The target was the AraC-type arabinose-binding/dimerisation domain-containing protein from Lactobacillus's relative Lentilactobacillus.

Target sequence: MLFSTFTLEKTLLYYKGGEFVAQGPWRHRRMYHKGDYEIILCIKGPIYLQINDQRYTLKPHEVLIVPPFTTFYGYQDSQDAVDFYWLHFFSQHKEDAFNSDEDEMTAEVKAKQNKKRKIFLPMYFKLHDYEEATIP

Starting minibinder: SRRIFDVDFYYWDRDDGKVKKGRATIIVDIKDGKPTSIRILHPNDGGSSSRDAAYAASLIAILIALIVAAGDRNKRDDH

In silico complex, binder last:
């Protein structure tokens, strides 16, 4: 699983965002993120998205983070209705995406002797059911 | 409108010197396509190192609030 690293020394810069809606069959066009991040929240799917060599099936309530300097496209058509929220933003501190587990992330921070506060988000994760008022 | 999210994440715990898993409940109030209130609950993170977890949850809350607000604004104007 790939993680996106954020250094919490400076605020993120909003660029733009919105909602995309399409009826199937549909796939995302190919594009290249030059210096911005994109975050996608799926409302209706699935959506079949590829970031460089990694393929994702993004389902309703799931989130995908697309780091800068990546090739991004749909690798397969969605057959049904597509609906997702999207946001482009910039980090004021460059971060590298890396394919790692908890131990690899720890080893990298220690090797760089970096004292800055960092977070590591999975590039792909689920928001738990927020509209159904689930009570544990 | 009010949106409620539960999210799992990973963060760097500087006190323990390792990456840890956290969980947060994020409550976002949205009016006119703008987030007007963001509240974060930390019901269970498996540890007591709340400062780094709280910073991570705050970033996640900001990203989610922005994306939801942007989508809500455009959704109202599409019809």
């Amino acid at each position: 699983m790939l993680f996106s690293t954020f250094t919490l020394e400076k605020t993120l810069l909003y660029y733009k965002g919105g909602e995309f809606v399409a009826q199937g069959p549909w796939r995302h066009r190919r594009m290249y993120h030059k210096g911005d991040y994109e975050i996608i929240l799926c409302i209706k799917g699935p959506i079949y998205l590829q970031i460089n060599d990694q393929r994702y099936t993004l389902k309703p309530h799931e989130v995908l983070i697309v780091p800068p300097f990546t090739t991004f496209y749909g690798y397969q058509d969605s057959q049904d209705a597509v609906d997702f929220y999207w946001l482009h933003f910039f980090s004021q501190h460059k971060e590298d995406a890396f394919n790692s587990d908890e131990d690899e992330m720890t080893a990298e921070v220690k090797a760089k002797q970096n004292k800055k506060r960092k977070i590591f988000l999975p590039m792909y994760f689920k928001l738990h059911d927020y509209e159904e008022a689930t009570i544990p | 409108s009010r949106r409620i999210f539960d999210v799992d994440f990973y963060y760097w715990d500087r006190d323990d010197g390792k990456v840890k898993k956290g969980r947060a409940t994020i409550i976002v109030d949205i009016k006119d396509g703008k987030p007007t209130s963001i509240r974060i609950l930390h019901p269970n993170d498996g540890g007591s190192s709340s400062r780094d977890a709280a910073y991570a949850a705050s970033l996640i809350a900001i990203l989610i609030a922005l994306i939801v607000a942007a989508g809500d604004r455009n959704k109202r104007d599409d019809h």

All structures and binding effects described here were computed, not measured.

## Trial 1

With leucine in place of Ile4, arginine in place of Lys18 and tyrosine in place of Leu59, the binder's predicted binding was essentially unchanged. Tyr59 met the same target residues as leucine had (Phe6, Leu8, Leu12 and Ile119), suggesting room for a ring. The starting design remained the current lead.

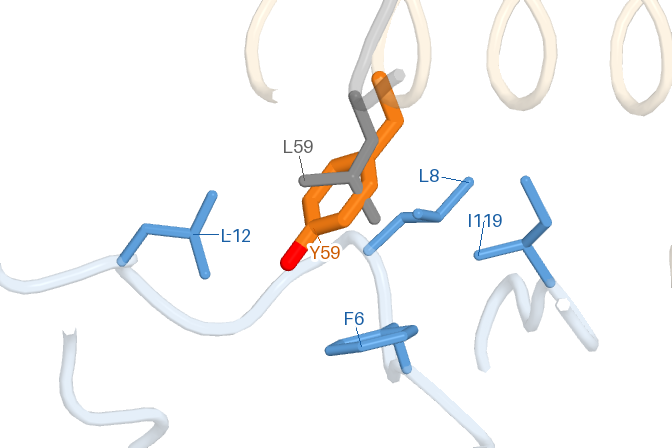
Tyrosine in place of binder Leu59 near target Phe6, Leu8, Leu12 and Ile119, with the old side chain gray, the new orange and target residues blue. The close-ups each come from a single predicted structure, whose polar contacts are dashed; the text counts only contacts that most of the models share.

## Trial 2

Phenylalanine in place of Leu59, leucine in place of Ile67 and serine in place of Asp77 came out ahead in the prediction. Binder Phe59 kept its greasy neighbors, while Leu67 lay against target Ile39, Leu41, Tyr85, Trp86 and Leu87, giving up Ile40. Better nonpolar fit was plausible, though no swap was isolated. This became the current lead.

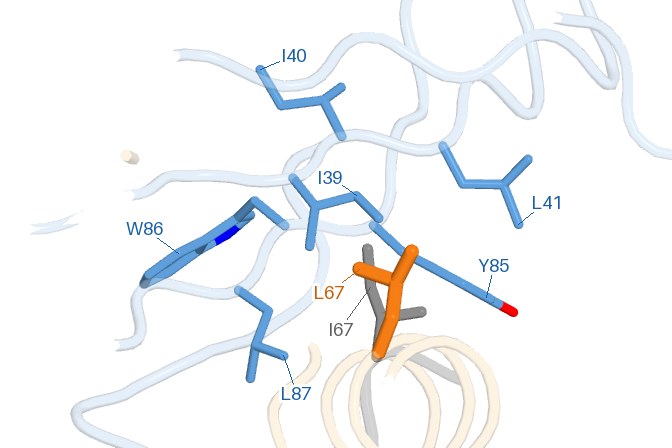
Leucine in place of binder Ile67, with target Ile39 to Leu41 and Tyr85 to Leu87.

## Trial 3

Threonine in place of Arg3 and glycine in place of Leu67 made predicted binding far weaker. Lacking a side chain, binder Gly67 only grazed the hydrophobic pocket leucine had occupied. Thr3, on the binder's first strand, lost the salt bridge to target Asp129. Either loss could have been costly.

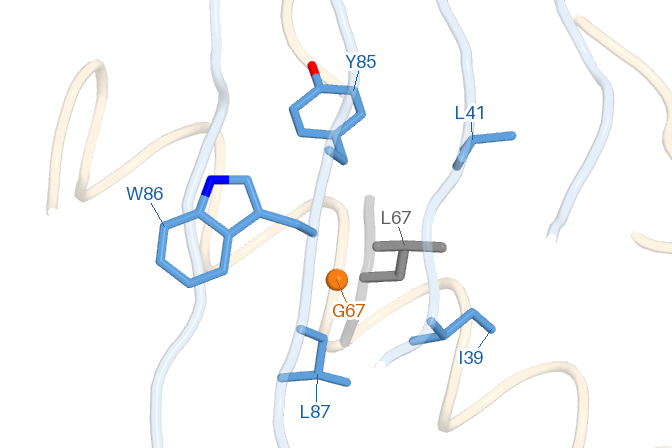
Glycine in place of binder Leu67, with target Ile39, Leu41 and Tyr85 to Leu87.

## Trial 4

Threonine in place of Arg14 and alanine in place of Leu66 left predicted binding about level, and neither was kept. The binder's loop arginine had hydrogen-bonded to the backbone of target Lys115 but sat near the like-charged Arg117, so removing it perhaps traded a bond for less repulsion.

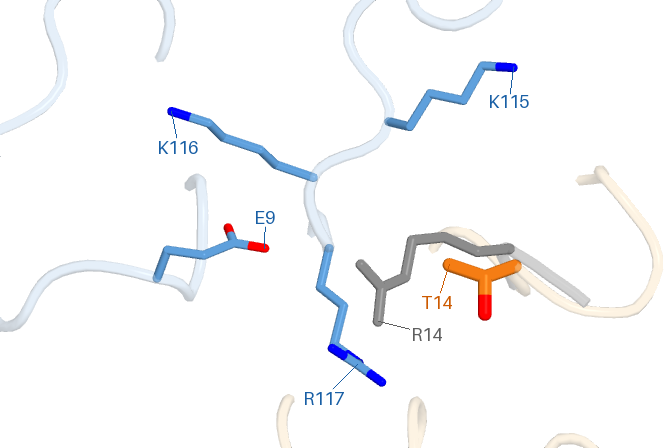
Threonine in place of binder Arg14, with target Lys115 to Arg117.

## Trial 5

The calculation strongly disfavored tyrosine in place of both Ile4 and Asp52. Binder Tyr4 gained a hydrogen bond to target Glu132, but Tyr52, on the helix, surrendered the salt bridge to target Arg117 and found no steady partner. That lost charge pair was the likelier cause.

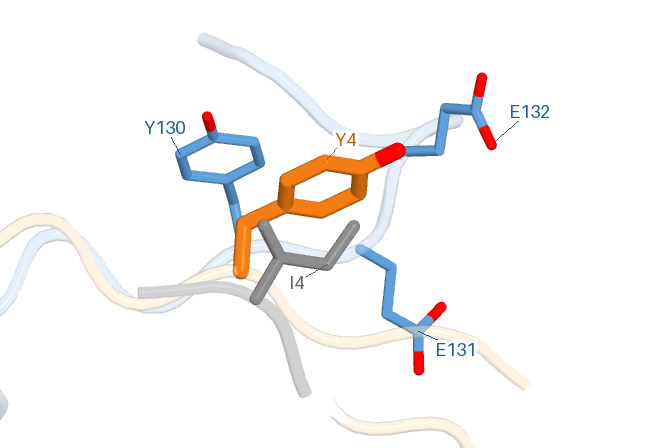
Tyrosine in place of binder Ile4, with target Tyr130 to Glu132.

## Trial 6

Histidine in place of both Arg2 and Arg14, with leucine in place of Ala56, came out behind in the prediction. Binder Leu56 reached target Leu121 as well as Ile119, yet binder Tyr10 and Trp12 lost their backbone hydrogen bonds to target Phe120 and Lys118. The extra bulk may have pried these strands apart.

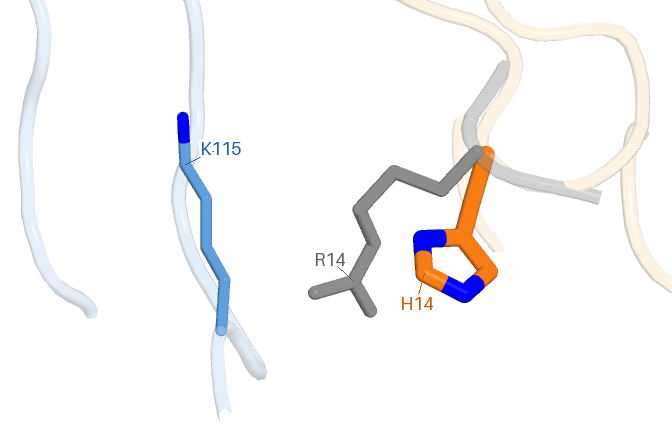
Histidine in place of binder Arg14 near target Lys115, with the old binder overlaid on the new pose.

## Trial 7

Predicted binding fell sharply with methionine in place of Arg2, lysine in place of Arg3 and tryptophan in place of Leu67. Binder Lys3 preserved the salt bridge to target Asp129. Trp67 reached target Val63 but left Tyr85 and Trp86, suggesting that its large rings fitted the pocket poorly.

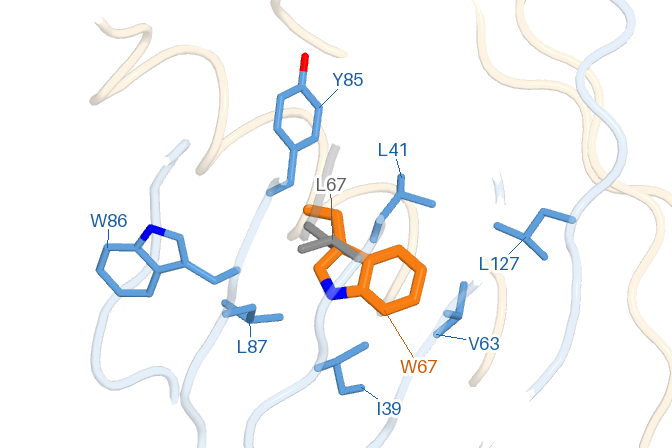
Tryptophan in place of binder Leu67, with target Ile39, Leu41, Val63 and Tyr85 to Leu87.

## Trial 8

Histidine in place of Tyr10 and methionine in place of Leu67 reduced predicted binding. The smaller ring of binder His10 no longer touched target Glu102 or Met105, and Met67 lost target Trp86. Thinner packing at either site could explain the decline.

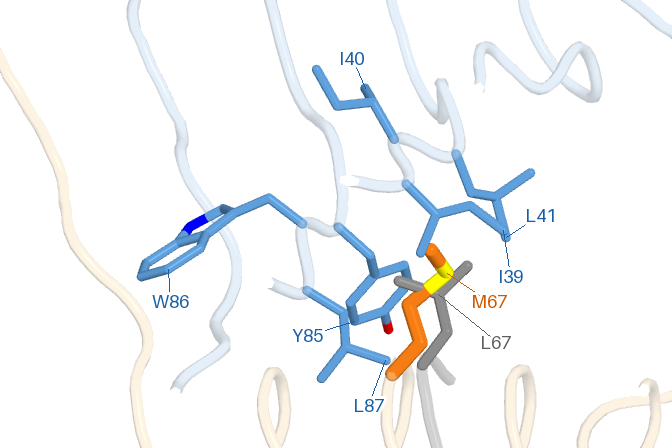
Methionine in place of binder Leu67, with target Ile39 to Leu41 and Tyr85 to Leu87.

## Trial 9

Lysine in place of both Phe59 and Arg76, plus alanine in place of Asp78, made little difference to predicted binding. Binder Lys59 lost target Phe6 and Leu12 but kept Leu8 and Ile119, perhaps through its hydrocarbon stem. A ring thus appeared dispensable here. The current lead stayed.

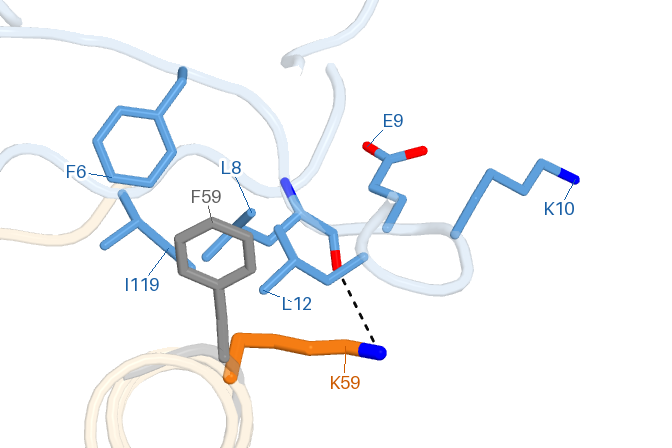
Lysine in place of binder Phe59, with target Phe6, Leu8, Leu12 and Ile119.

## Trial 10

Tryptophan in place of Tyr10, alanine in place of Pro35 and asparagine in place of Ile62 improved predicted binding. Binder Trp10 kept tyrosine's contacts, added target Pro122 and hydrogen-bonded to Glu102, as suits a broad ring bearing an NH donor. The other swapped residues made no steady target contact, making tryptophan the likeliest contributor. All three entered the current lead.

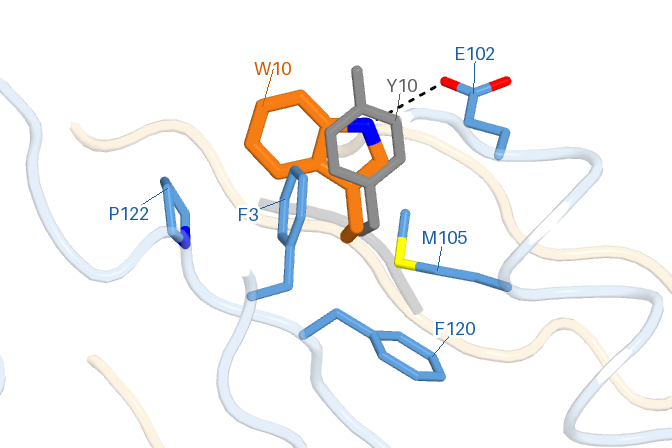
Tryptophan in place of binder Tyr10, with target Phe3, Glu102, Met105, Phe120 and Pro122.

## Trial 11

Predicted binding scarcely moved with lysine in place of both Arg14 and Arg73, and the current lead stood. Binder Lys14 lost the bond to target Lys115 while remaining near the positive Arg117, suggesting that this bond mattered little.

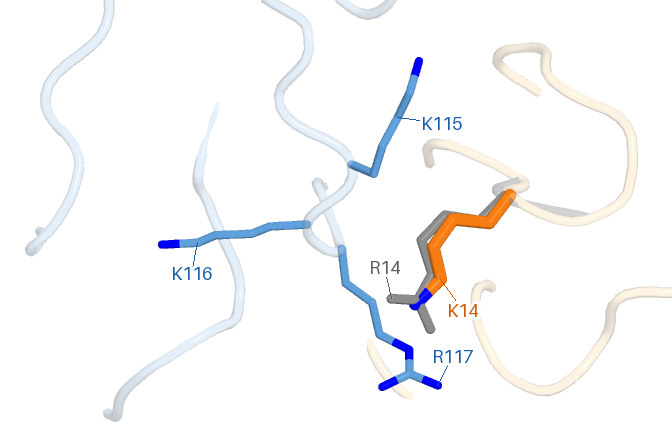
Lysine in place of binder Arg14, with target Lys115 to Arg117.

## Trial 12

Histidine in place of Arg14, methionine in place of Val19 and isoleucine in place of Phe59 gave weaker predicted binding. Met19, on the binder's second strand, lost target Glu102 and Thr106, including a hydrogen bond to the latter. Ile59 shed the same contacts as the tolerated lysine, so suspicion fell more on methionine.

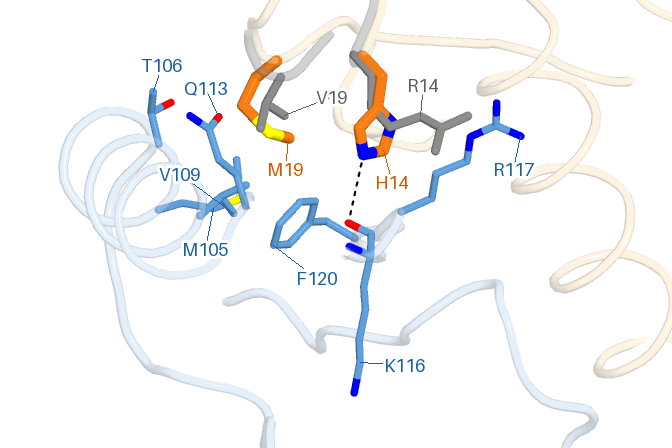
Methionine in place of binder Val19 and histidine in place of Arg14, with target Met105, Thr106, Lys116, Arg117 and Phe120.

## Trial 13

Valine in place of Ile4, arginine in place of Gly17 and tyrosine in place of Val19 were disfavored by the calculation. Binder Val4 lost its backbone pairing with target Tyr130. Tyr19 reached target Asn114 but abandoned Glu102, Met105 and Thr106, again hinting that compact valine suited this helical surface.

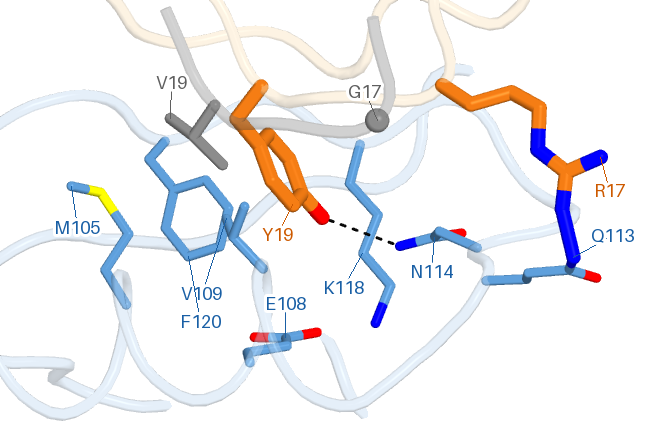
Tyrosine in place of binder Val19 and arginine in place of Gly17, with target Met105, Val109, Gln113, Asn114 and Phe120.

## Trial 14

With tyrosine in place of both Arg14 and Ala70, and glutamate in place of His79, the design fell behind in the prediction. Binder His79 had nestled against target Phe20, His28, Phe84 and Trp86, hydrogen-bonding to His28 and Glu38. Glutamate retained none of this, possibly because it lacked a ring and repelled Glu38.

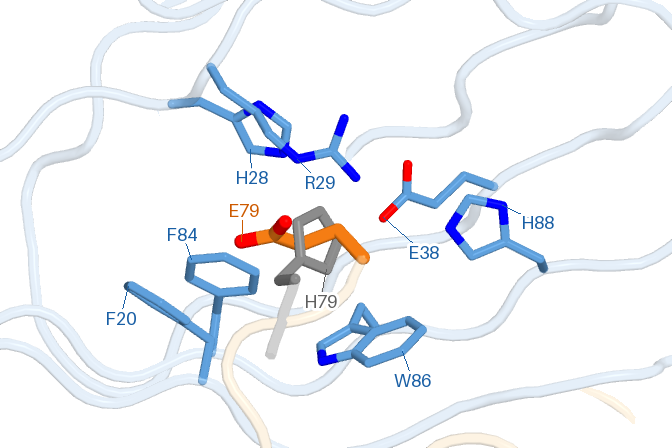
Glutamate in place of binder His79, with target Phe20, His28, Glu38, Phe84 and Trp86.

## Trial 15

Leucine in place of Phe5 and methionine in place of Arg14 weakened predicted binding. Binder Leu5 no longer reached target Leu127, and Met14 only brushed Lys115 and Arg117. Since threonine and lysine had been tolerated at binder position 14, losing the phenyl ring seemed the better explanation.

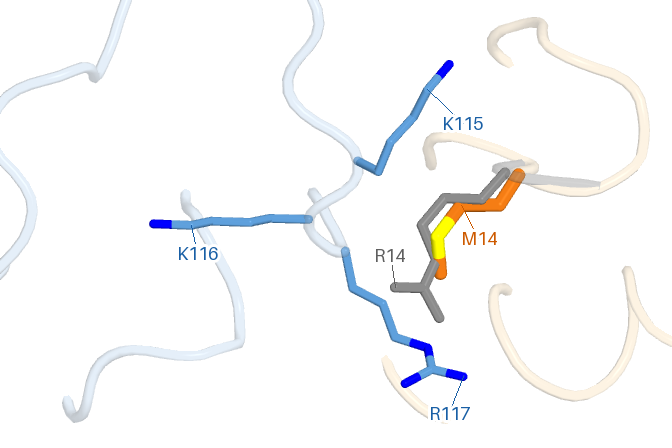
Methionine in place of binder Arg14, with target Lys115 to Arg117.

## Trial 16

The calculation favored leucine in place of Ile60 together with glutamate in place of Leu66. Binder Leu60 still touched target Ile119 and Leu121, while Glu66 kept Tyr14 and added Leu87. These small contact changes did not clearly explain the gain. Both swaps joined the current lead.

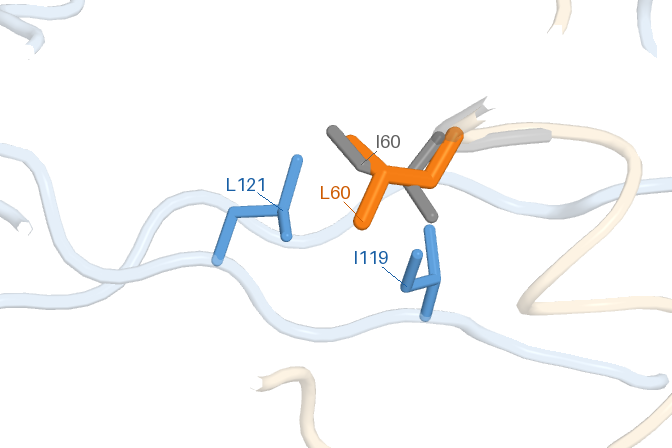
Leucine in place of binder Ile60, with target Ile119 and Leu121.

## Trial 17

Aspartate in place of Phe5, phenylalanine in place of Leu63 and alanine in place of Lys75 reduced predicted binding. Binder Phe63 added target Tyr14, Ile65 and Leu121, but Asp5 left Leu127 and brought a negative charge beside Asp129. Repulsion or crowding may have outweighed the wider packing.

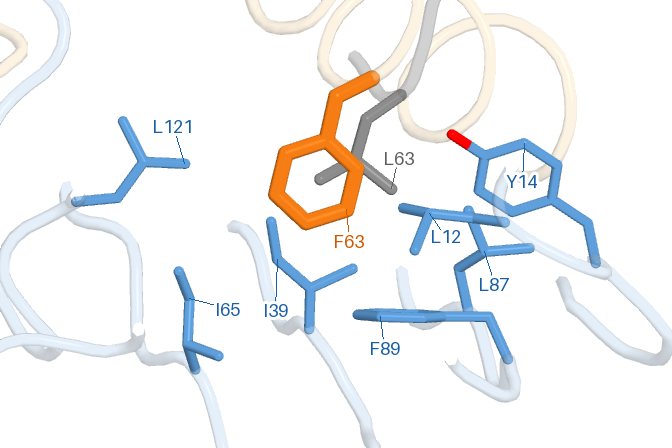
Phenylalanine in place of binder Leu63, with target Leu12, Tyr14, Ile39, Ile65, Phe89 and Leu121.

## The best design

The design from trial 16, which also carried the swaps of trials 2 and 10, came out far ahead of the start in the prediction, with a confidently modelled interface.

Final sequence: SRRIFDVDFWYWDRDDGKVKKGRATIIVDIKDGKATSIRILHPNDGGSSSRDAAYAASFLANLIAELVAAGDRNKRSDH

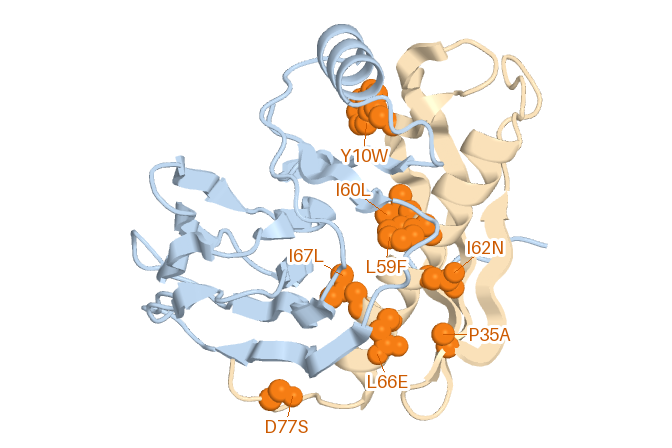
The final complex, with the target pale blue, the binder pale orange and side chains differing from the start as orange spheres.

## What this target wanted

Because swaps came in groups, preferences at single positions remained inferences. The predictions favored a first binder strand paired with the backbone of target Lys118, Phe120 and His128. It carried phenylalanine at position 5 against target Leu127 and tryptophan at 10 beside Phe120 and Glu102, with compact Val19 on the neighboring strand.

Along the binder helix, they favored small Ala56 and nonpolar leucines at 60, 63 and 67, the last in the pocket around target Ile39 and Leu87. Polar anchors completed the interface: a positive residue at binder position 3 for target Asp129, Asp52 for target Arg117, and His79 for target Glu38. Binder positions 14, 59 and 66 accepted more variety.

The predictions argued against emptying or overfilling the pocket at binder position 67, enlarging residues 19 or 56, replacing Phe5, and giving up the polar anchors.